# Designing a minibinder for a type III secretion system chaperone

The target is a type III secretion system chaperone from Succinimonas amylolytica.

Target sequence: MLTAEQINTTLKNLGDGDLCLDENNYCTIMTGDTADAMAIHLCFDSAAGEVFLMTSLGEVPEEPRVQSIIALAMLKANFCWKLTGGRTIAYSDESEEFVLQEKYTQASENSLEDCLLRFAEAGEALTSFFRDTVAEIAKTFREEDDLDRNGFTEADDDGMEYDSSAASENEEAVAPFHSAPANDFAIAV

Starting minibinder: KKFKFYKFKYTEEEKEEIKEPLAEYAKTPPGGDDDDDFDPFEKIFRLFRFLIRLRRRRRRRRRRRR

Computed backbone of the complex, before any changes:
């Protein structure tokens, strides 16, 4: 069973002697020397001998259409743990953020030091993935809004604008048309 | 890629804000065996949620130059 002494030995090695659990078995670890560096929150449950790791991947966008799609994308990223390397993406409704979580126990195959390094690597990669995914989704909605406003629908019926008509009705019912000039212009072709 | 790990520095205001949640996290339920519906995962998640919110608030204040 893991002990606080074992945890503190690992933390000291990683942080040049100044990282350790506080009196509540908690430690917040920065992965860089800037204020915007990723923070890893570490908690040690001494009764269970378990370490819990958590870091923020990013805030959910305010636009509801984007929220729905990013939530599905994050669930897809969890699929079979391949993209997360066995870690879990979850949503914190209280802070409106997606987070990466991992539990480390005595049964873990790797050392806690290696676990922390790999958690930081996964968190960095998934933060970039989250950011890029949000940007792509937002770009898509800007392009759609531009087409509705600019009349590019006359580029014609060889595409299935037909379901676009239904989507247009949905968009009209859902988004006050265009009121959301959060429009991103792109060529729908 | 090799990370270098650093201690997180709380502001004095943040240190005061953390005291109550940390005390709550460390608190043992009273009543001993009689009140053992205690869930250690709920305690841990409550603490994590608070700390993530604290970090989010600091980021938002910096973006507004506060």
């Amino acid at each position: 069973m893991l002990t606080a002494e074992q945890i503190n030995t690992t933390l000291k090695n990683l942080g040049d002697g100044d990282l350790c659990l506080d009196e509540n078995n908690y430690c917040t670890i920065m992965t860089g020397d800037t204020a915007d560096a990723m923070a890893i929150h570490l908690c040690f449950d001494s009764a269970a001998g378990e370490v819990f790791l958590m870091t923020s991947l990013g805030e959910v966008p305010e636009e509801p259409r984007v929220q729905s799609i990013i939530a599905l994308a994050m669930l897809k990223a969890n699929f079979c743990w391949k993209l997360t390397g066995g870690r879990t993406i979850a949503y914190s409704d209280e802070s409106e953020e997606f987070v990466l979580q991992e539990k480390y126990t005595q049964a873990s195959e790797n050392s806690l030091e290696d676990c922390l390094l790999r958690f930081a690597e996964a968190g960095e990669a998934l933060t970039s993935f989250f950011r890029d995914t949000v940007a792509e989704i937002a770009k898509t909605f800007r392009e759609e809004d531009d087409l509705d406003r600019n009349g590019f629908t006359e580029a014609d019926d060889d595409g299935m604008e037909y379901d676009s008509s239904a989507a247009s009705e949905n968009e009209e019912a859902v988004a006050p048309f265009h009121s959301a000039p959060a429009n991103d212009f792109a060529i729908a072709v | 890629k090799k990370f270098k790990f650093y201690k997180f520095k709380y502001t004095e205001e943040e240190k005061e804000e953390i005291k109550e949640p940390l005390a709550e996290y460390a608190k043992t339920p009273p009543g001993g065996d009689d009140d053992d519906d205690f869930d250690p995962f709920e305690k841990i998640f409550r603490l994590f949620r608070f700390l993530i919110r604290l970090r989010r608030r600091r980021r938002r204040r910096r973006r507004r130059r506060r």

All structures and binding effects described here are computed predictions, and none has been measured.

## Helix 2 and the N-terminal loop

The first mutant, F41M+L47V+R63I, changes the binder's helix 2 and ranks higher than the starting design. The start has no reliable placement on the target, whereas the mutant sets M41 against target F52 and V47 against target Y26. Binder I63 makes no lasting contact. Hydrophobic side chains suit these aromatic partners, but no single substitution can take the credit. This mutant becomes the incumbent, the best design so far and the basis for further changes.

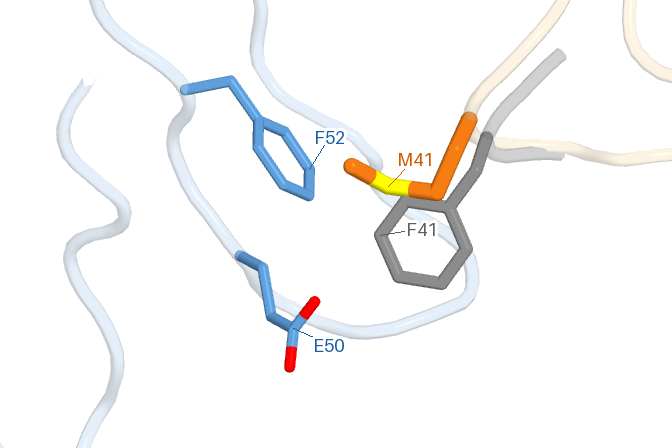
F41M near target E50 and F52, with the old side chain gray, the new one orange and target residues blue. Each close-up shows one of several predicted models, with close polar atoms joined by dashes; a bond that most other predictions lack is treated as absent in the text.

F5Y+Y6F+R60K ranks lower than the incumbent. Binder F5, in the N-terminal loop, normally nestles among target L14, I29, T31, L116, L117 and A120. Binder Y6 forms a backbone hydrogen bond with target M30, and binder R60 a salt bridge with target E59. The mutant cannot be placed with confidence. A hydroxyl may be unwelcome in the largely nonpolar pocket around F5, though the other substitutions could also be responsible.

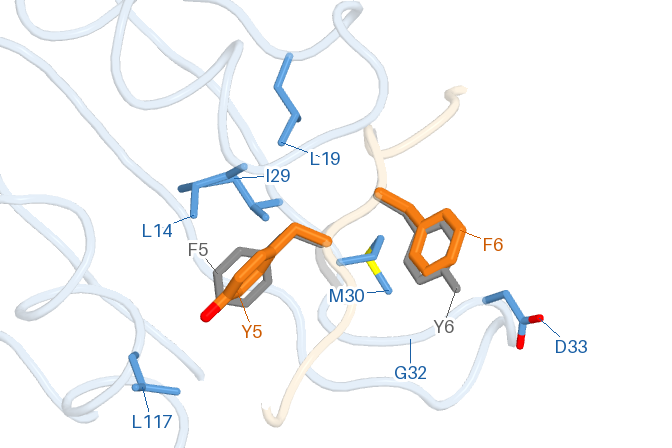
F5Y and Y6F with target L14, L19, I29, M30, G32, D33 and L117.

I52K is expected to be a weaker binder. The isoleucine, on helix 2, rests against target H41, M54 and E97, and with lysine the binding mode becomes uncertain. Although an acid is nearby, this site probably needs a nonpolar contact more than a positive charge.

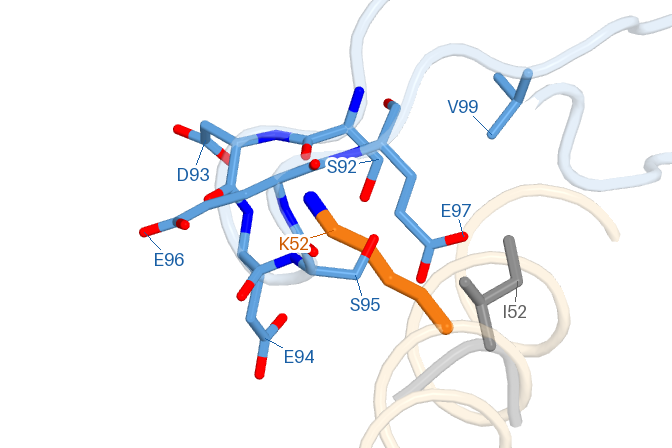
I52K, overlaid on the incumbent's pose, near target S92 through E97 and V99.

K7Q+F48T+R59T comes out far behind in the prediction. In the incumbent, K7 touches target D18, R59 pairs with target E59 and E97, and F48 covers target Y26, H41, L42, C43, F52 and M54. No dependable pose remains. Replacing a broad aromatic ring with a small polar side chain is a likely cause, but two positive charges disappear along with it.

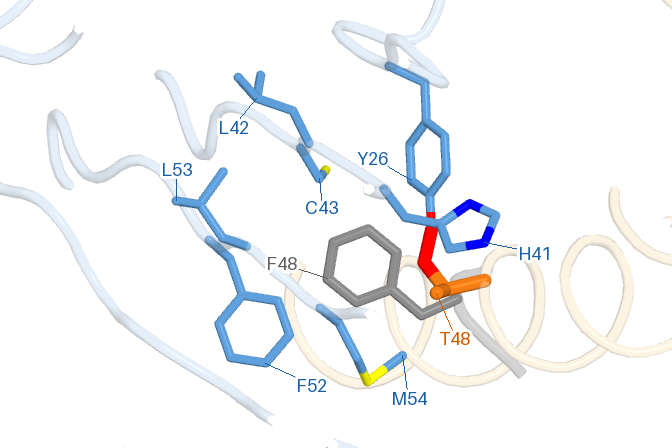
F48T with target Y26, H41, L42, C43, F52, L53 and M54.

R62W ranks about level with the incumbent, which stays. Near the end of helix 2, a salt bridge to target D36 gives way to a contact with target A35. Elsewhere, binder Y10 gains a hydrogen bond to target T28 and binder F45 meets target F52 and Q101, while binder I52 leaves target M54. These exchanges appear to balance.

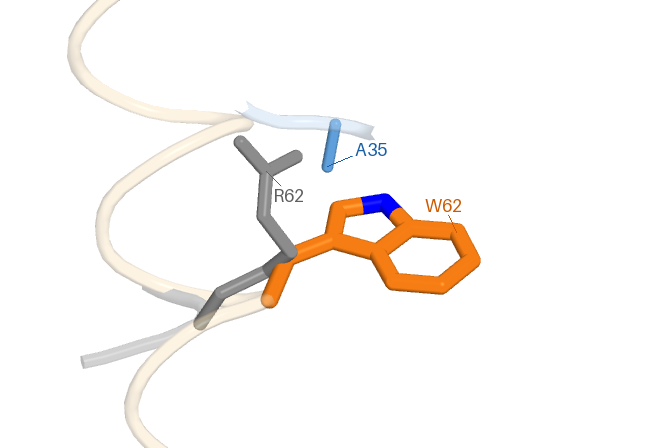
R62W beside target A35, with the incumbent overlaid on the mutant's pose.

K7L+R53K ranks worse, and its position on the target is unresolved. Binder K7 otherwise lies against target D18, while R53 touches target E94 and S95 and forms a salt bridge with E94. Leucine removes a charge beside an acid, and lysine offers fewer hydrogen bonds than arginine. Either could matter.

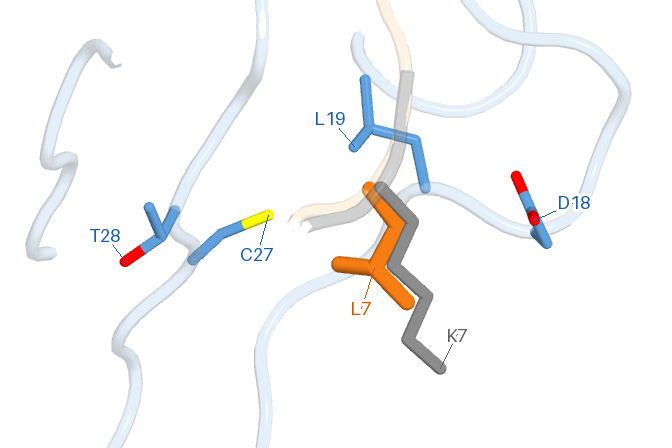
K7L near target D18, L19, C27 and T28.

## The target's sheet and its edges

P40R is expected to be a much stronger binder. The proline, early in helix 2, has no consistent partner, but arginine reaches target D45 and A47 and forms a salt bridge with D45. Binder Y10 also engages target T28 and binder F45 meets target F52, although binder R53 loses its bridge to target E94 and binder R55 its hydrogen bond to target A35. The new charge pair plausibly explains the gain, and removing proline may also steady the helix. This mutant is the new incumbent.

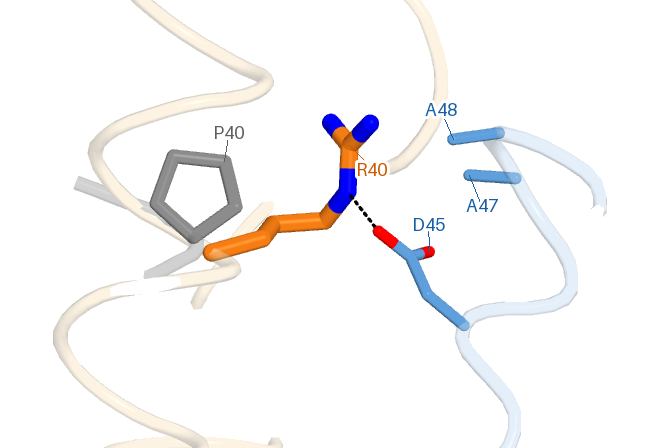
P40R with target D45, A47 and A48.

With I44Y, the design ranks far lower. Binder I44 fits among target Y26, C43, D45 and F52, on the face of the sheet, and the tyrosine version has no well-defined pose. The ring is probably too large for a space that isoleucine already fills.

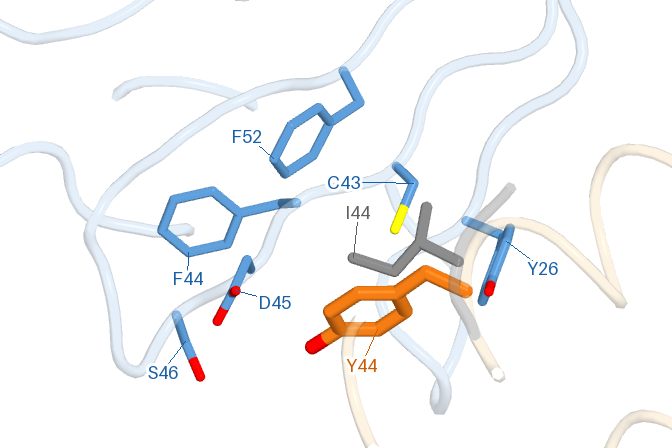
I44Y among target Y26, C43, F44, D45, S46 and F52.

Y10M+Y25F comes out roughly even in the prediction and is not kept. Methionine gives up the contact and hydrogen bond between binder Y10 and target T28. On helix 1, F25 touches target Y26 just as the tyrosine does, and elsewhere binder R55 regains its hydrogen bond to target A35. Neither tyrosine hydroxyl seems essential.

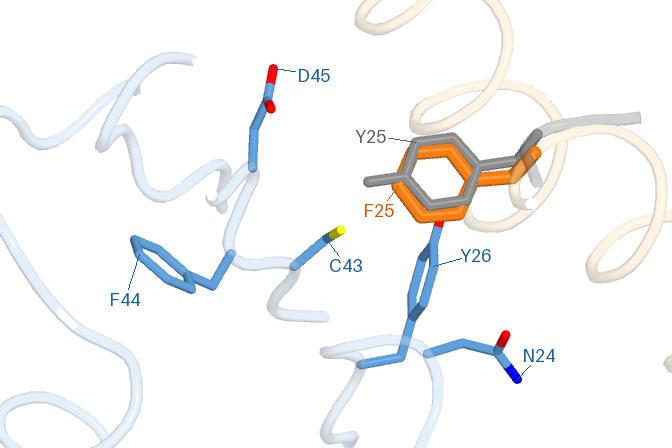
Y25F near target N24, Y26, C43, F44 and D45.

F45Q comes out well behind, a large drop in the prediction. Binder F45 lies across target F52, M54 and Q101, whereas glutamine finds no stable partner. Binder A26 picks up target N24, but binder K7 loses target L19 and binder Y10 loses target T28. A flexible polar side chain appears to be a poor substitute for the ring on this mostly hydrophobic patch.

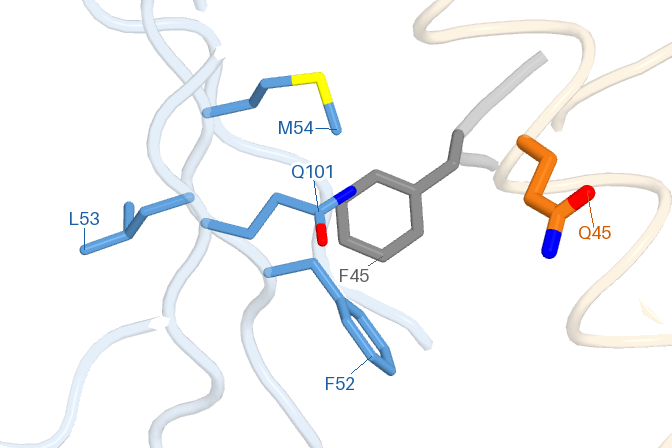
F45Q with target F52, L53, M54 and Q101.

F8L ranks lower. In the binder's loop, leucine preserves both the backbone hydrogen bond with target T28 and the contacts with target T28 and M30. Along helix 2 some contacts form and others break, including that of binder I52 with target M54. The smaller side chain may cover the strand less fully, but the contacts give no clear explanation.

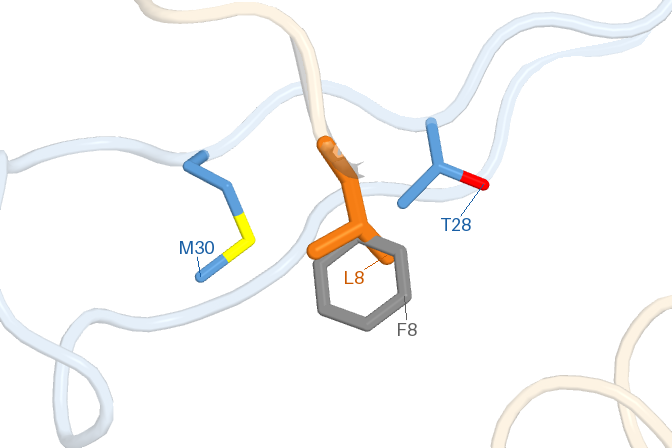
F8L against target T28 and M30.

K7L+Y10A+R56A is expected to be a weaker binder. Binder L7 keeps target L19 but loses D18, and A10 no longer reaches target T28. Binder A56 gives up arginine's contacts with target E59 and S95, including a hydrogen bond to the S95 backbone. Because an earlier mutant loses the Y10 contact at little cost, positions 7 and 56 are the likelier causes. Both mutants containing K7L rank lower, though neither isolates it.

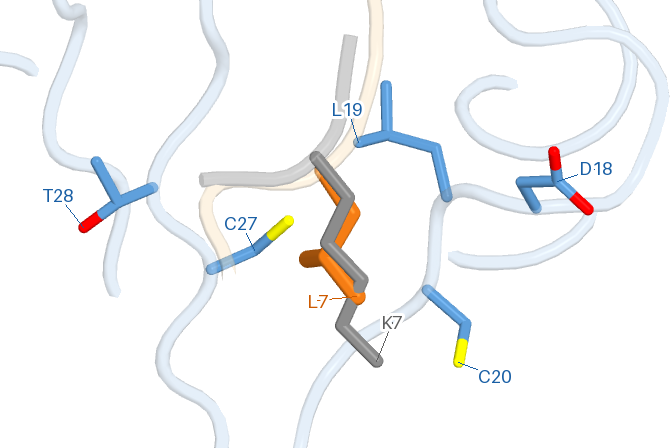
K7L with target D18, L19, C20, C27 and T28.

F45Y ranks far worse. Adding just a hydroxyl abolishes the steady contacts of binder position 45 with target F52, M54 and Q101. Binder F48 also loses target L53, and a restored salt bridge from binder R53 to target E94 does not compensate. Together with F45Q, this suggests that the site wants a nonpolar side chain, and that an aromatic ring alone is not enough.

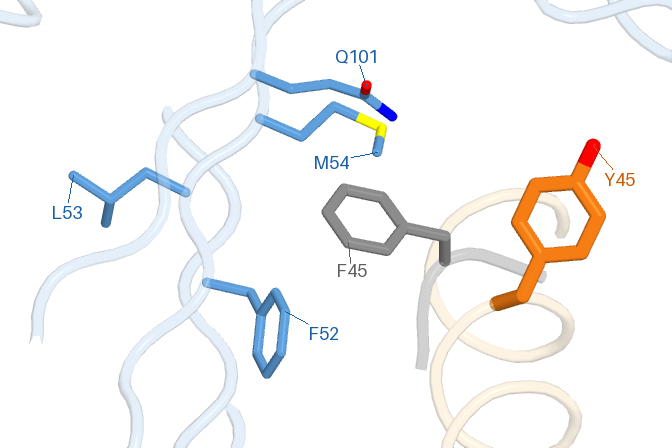
F45Y with target F52, L53, M54 and Q101.

## The hydrophobic pocket and the middle of the interface

F5K+R40Q falls far behind in the prediction, with no trustworthy pose. It puts a charge where binder F5 meets the target pocket lined by L14, I29, L116 and L117, and it removes the charge that binder R40 pairs with target D45. Both changes are chemically unfavorable, and their costs cannot be separated.

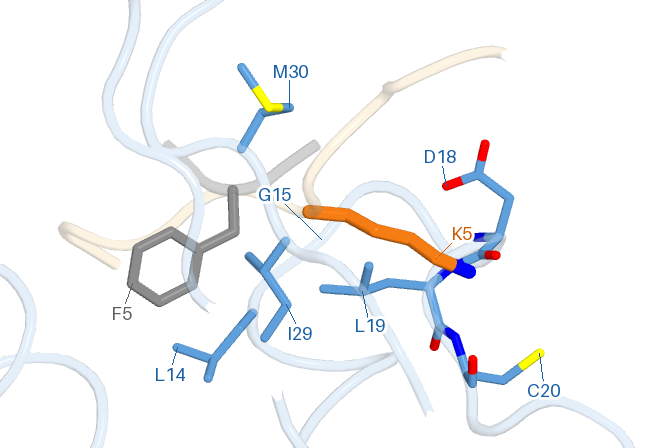
F5K, overlaid on the incumbent's pose, near target L14, G15, D18, L19, C20, I29 and M30.

I44W+F48I is expected to be a much weaker binder. Binder I44 and F48 sit one helical turn apart and share target Y26, C43 and F52 as partners. With the larger side chain moved to 44 and the smaller to 48, the complex is no longer confidently modelled. Both remain hydrophobic, so shape is the probable problem, consistent with the results for I44Y and the mutant containing F48T.

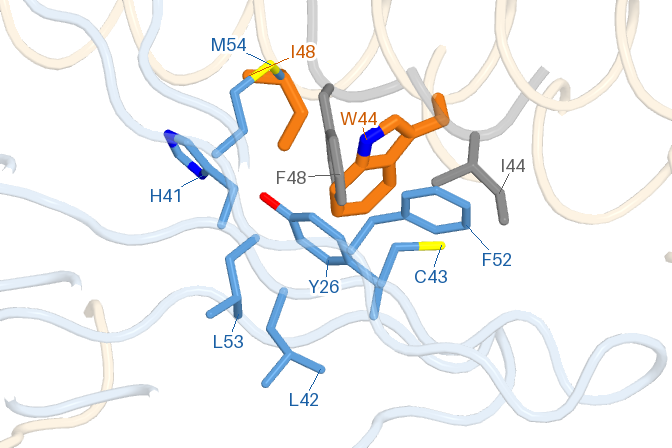
I44W and F48I with target Y26, H41, L42, C43, F52, L53 and M54.

## The polar rim

D37R+R55V ranks better and becomes the incumbent. Binder D37 only grazes target A48, while arginine also brushes target E50. Binder V55 keeps the contact with target A39 but gives up target M30 and a hydrogen bond to the backbone of target A37. Nearby, binder R56 gains a salt bridge to target E97, as binder R59 trades its bridges for a hydrogen bond to target A35. Replacing an acid with a base near target E50 may help, but either substitution could account for the gain.

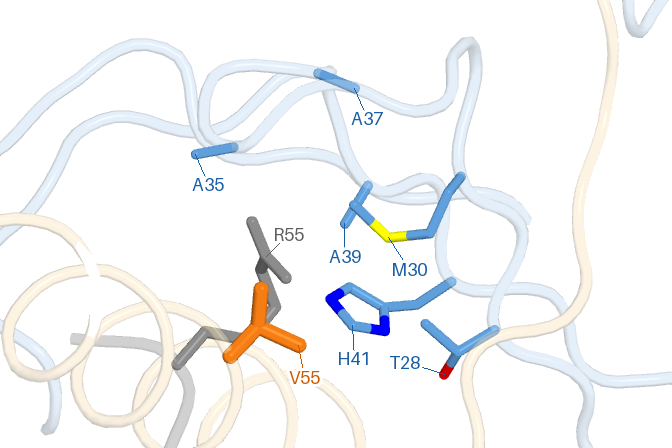
R55V near target T28, M30, A35, A37, A39 and H41.

Y6L+R49E+R59K comes out ahead in the prediction and is kept. Binder L6 retains the backbone hydrogen bond with target M30 and the contact with D33, but leaves G32. Binder E49 exchanges a salt bridge with target D93 for a hydrogen bond to target S92. Binder K59 still bonds to the backbone of target A37, though no longer A35. Elsewhere, binder K4 gains a backbone hydrogen bond with target T31 and a salt bridge with D33, while binder F5 loses target L116 and binder I52 loses target H41. Closer pairing along the loop may contribute, but no substitution is isolated.

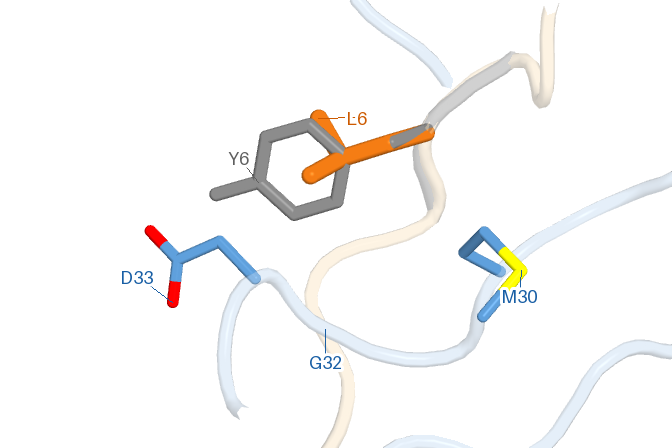
Y6L with target M30, G32 and D33.

## The whole interface

This last mutant is the best design overall. It carries Y6L+D37R+P40R+F41M+L47V+R49E+R55V+R59K+R63I, ranks far higher than the start and has a confidently predicted interface.

Final sequence: KKFKFLKFKYTEEEKEEIKEPLAEYAKTPPGGDDDDRFDRMEKIFRVFEFLIRLVRRRKRRRIRRR

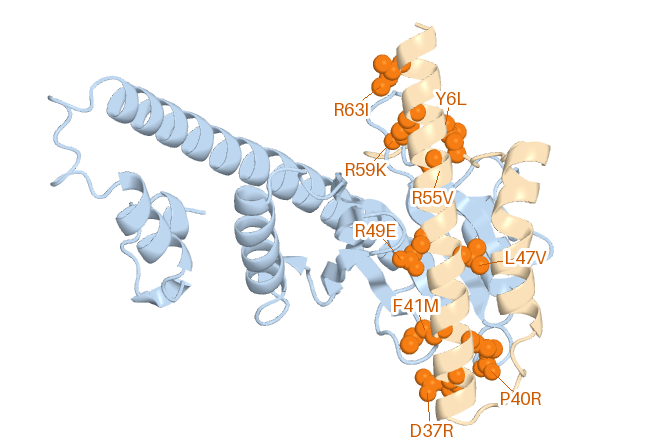
The final complex, with the target pale blue, the binder pale orange and side chains that differ from the start shown as orange spheres.

The predictions favor a hydrophobic face on helix 2 that matches the target's sheet around Y26, C43, F52 and M54. That means a compact branched side chain at binder position 44, phenylalanine at 45 and probably 48, and a nonpolar residue at 52, flanked by M41 and V47.

They also favor an extended N-terminal loop whose backbone pairs with target T28 through G32. Binder F5 fills the pocket by target L14, I29 and L117, and phenylalanine is preferred to leaves' smaller alternative, leucine, at binder position 8. Binder positions 6, 10, 25 and 62 appear more tolerant.

Around the rim, the predictions favor positive charges facing target acids. The clearest evidence is binder R40 with target D45, and the final model also pairs binder R37 with target E50, binder R53 with target E94, and binder R56 with target E59 and E97. Arginine is not needed everywhere, as binder V55 and E49 show. The changes to avoid are bulky rings at binder position 44, polar groups at 45, lysine at 52 and, less certainly, polar or smaller replacements for binder F5 and F48.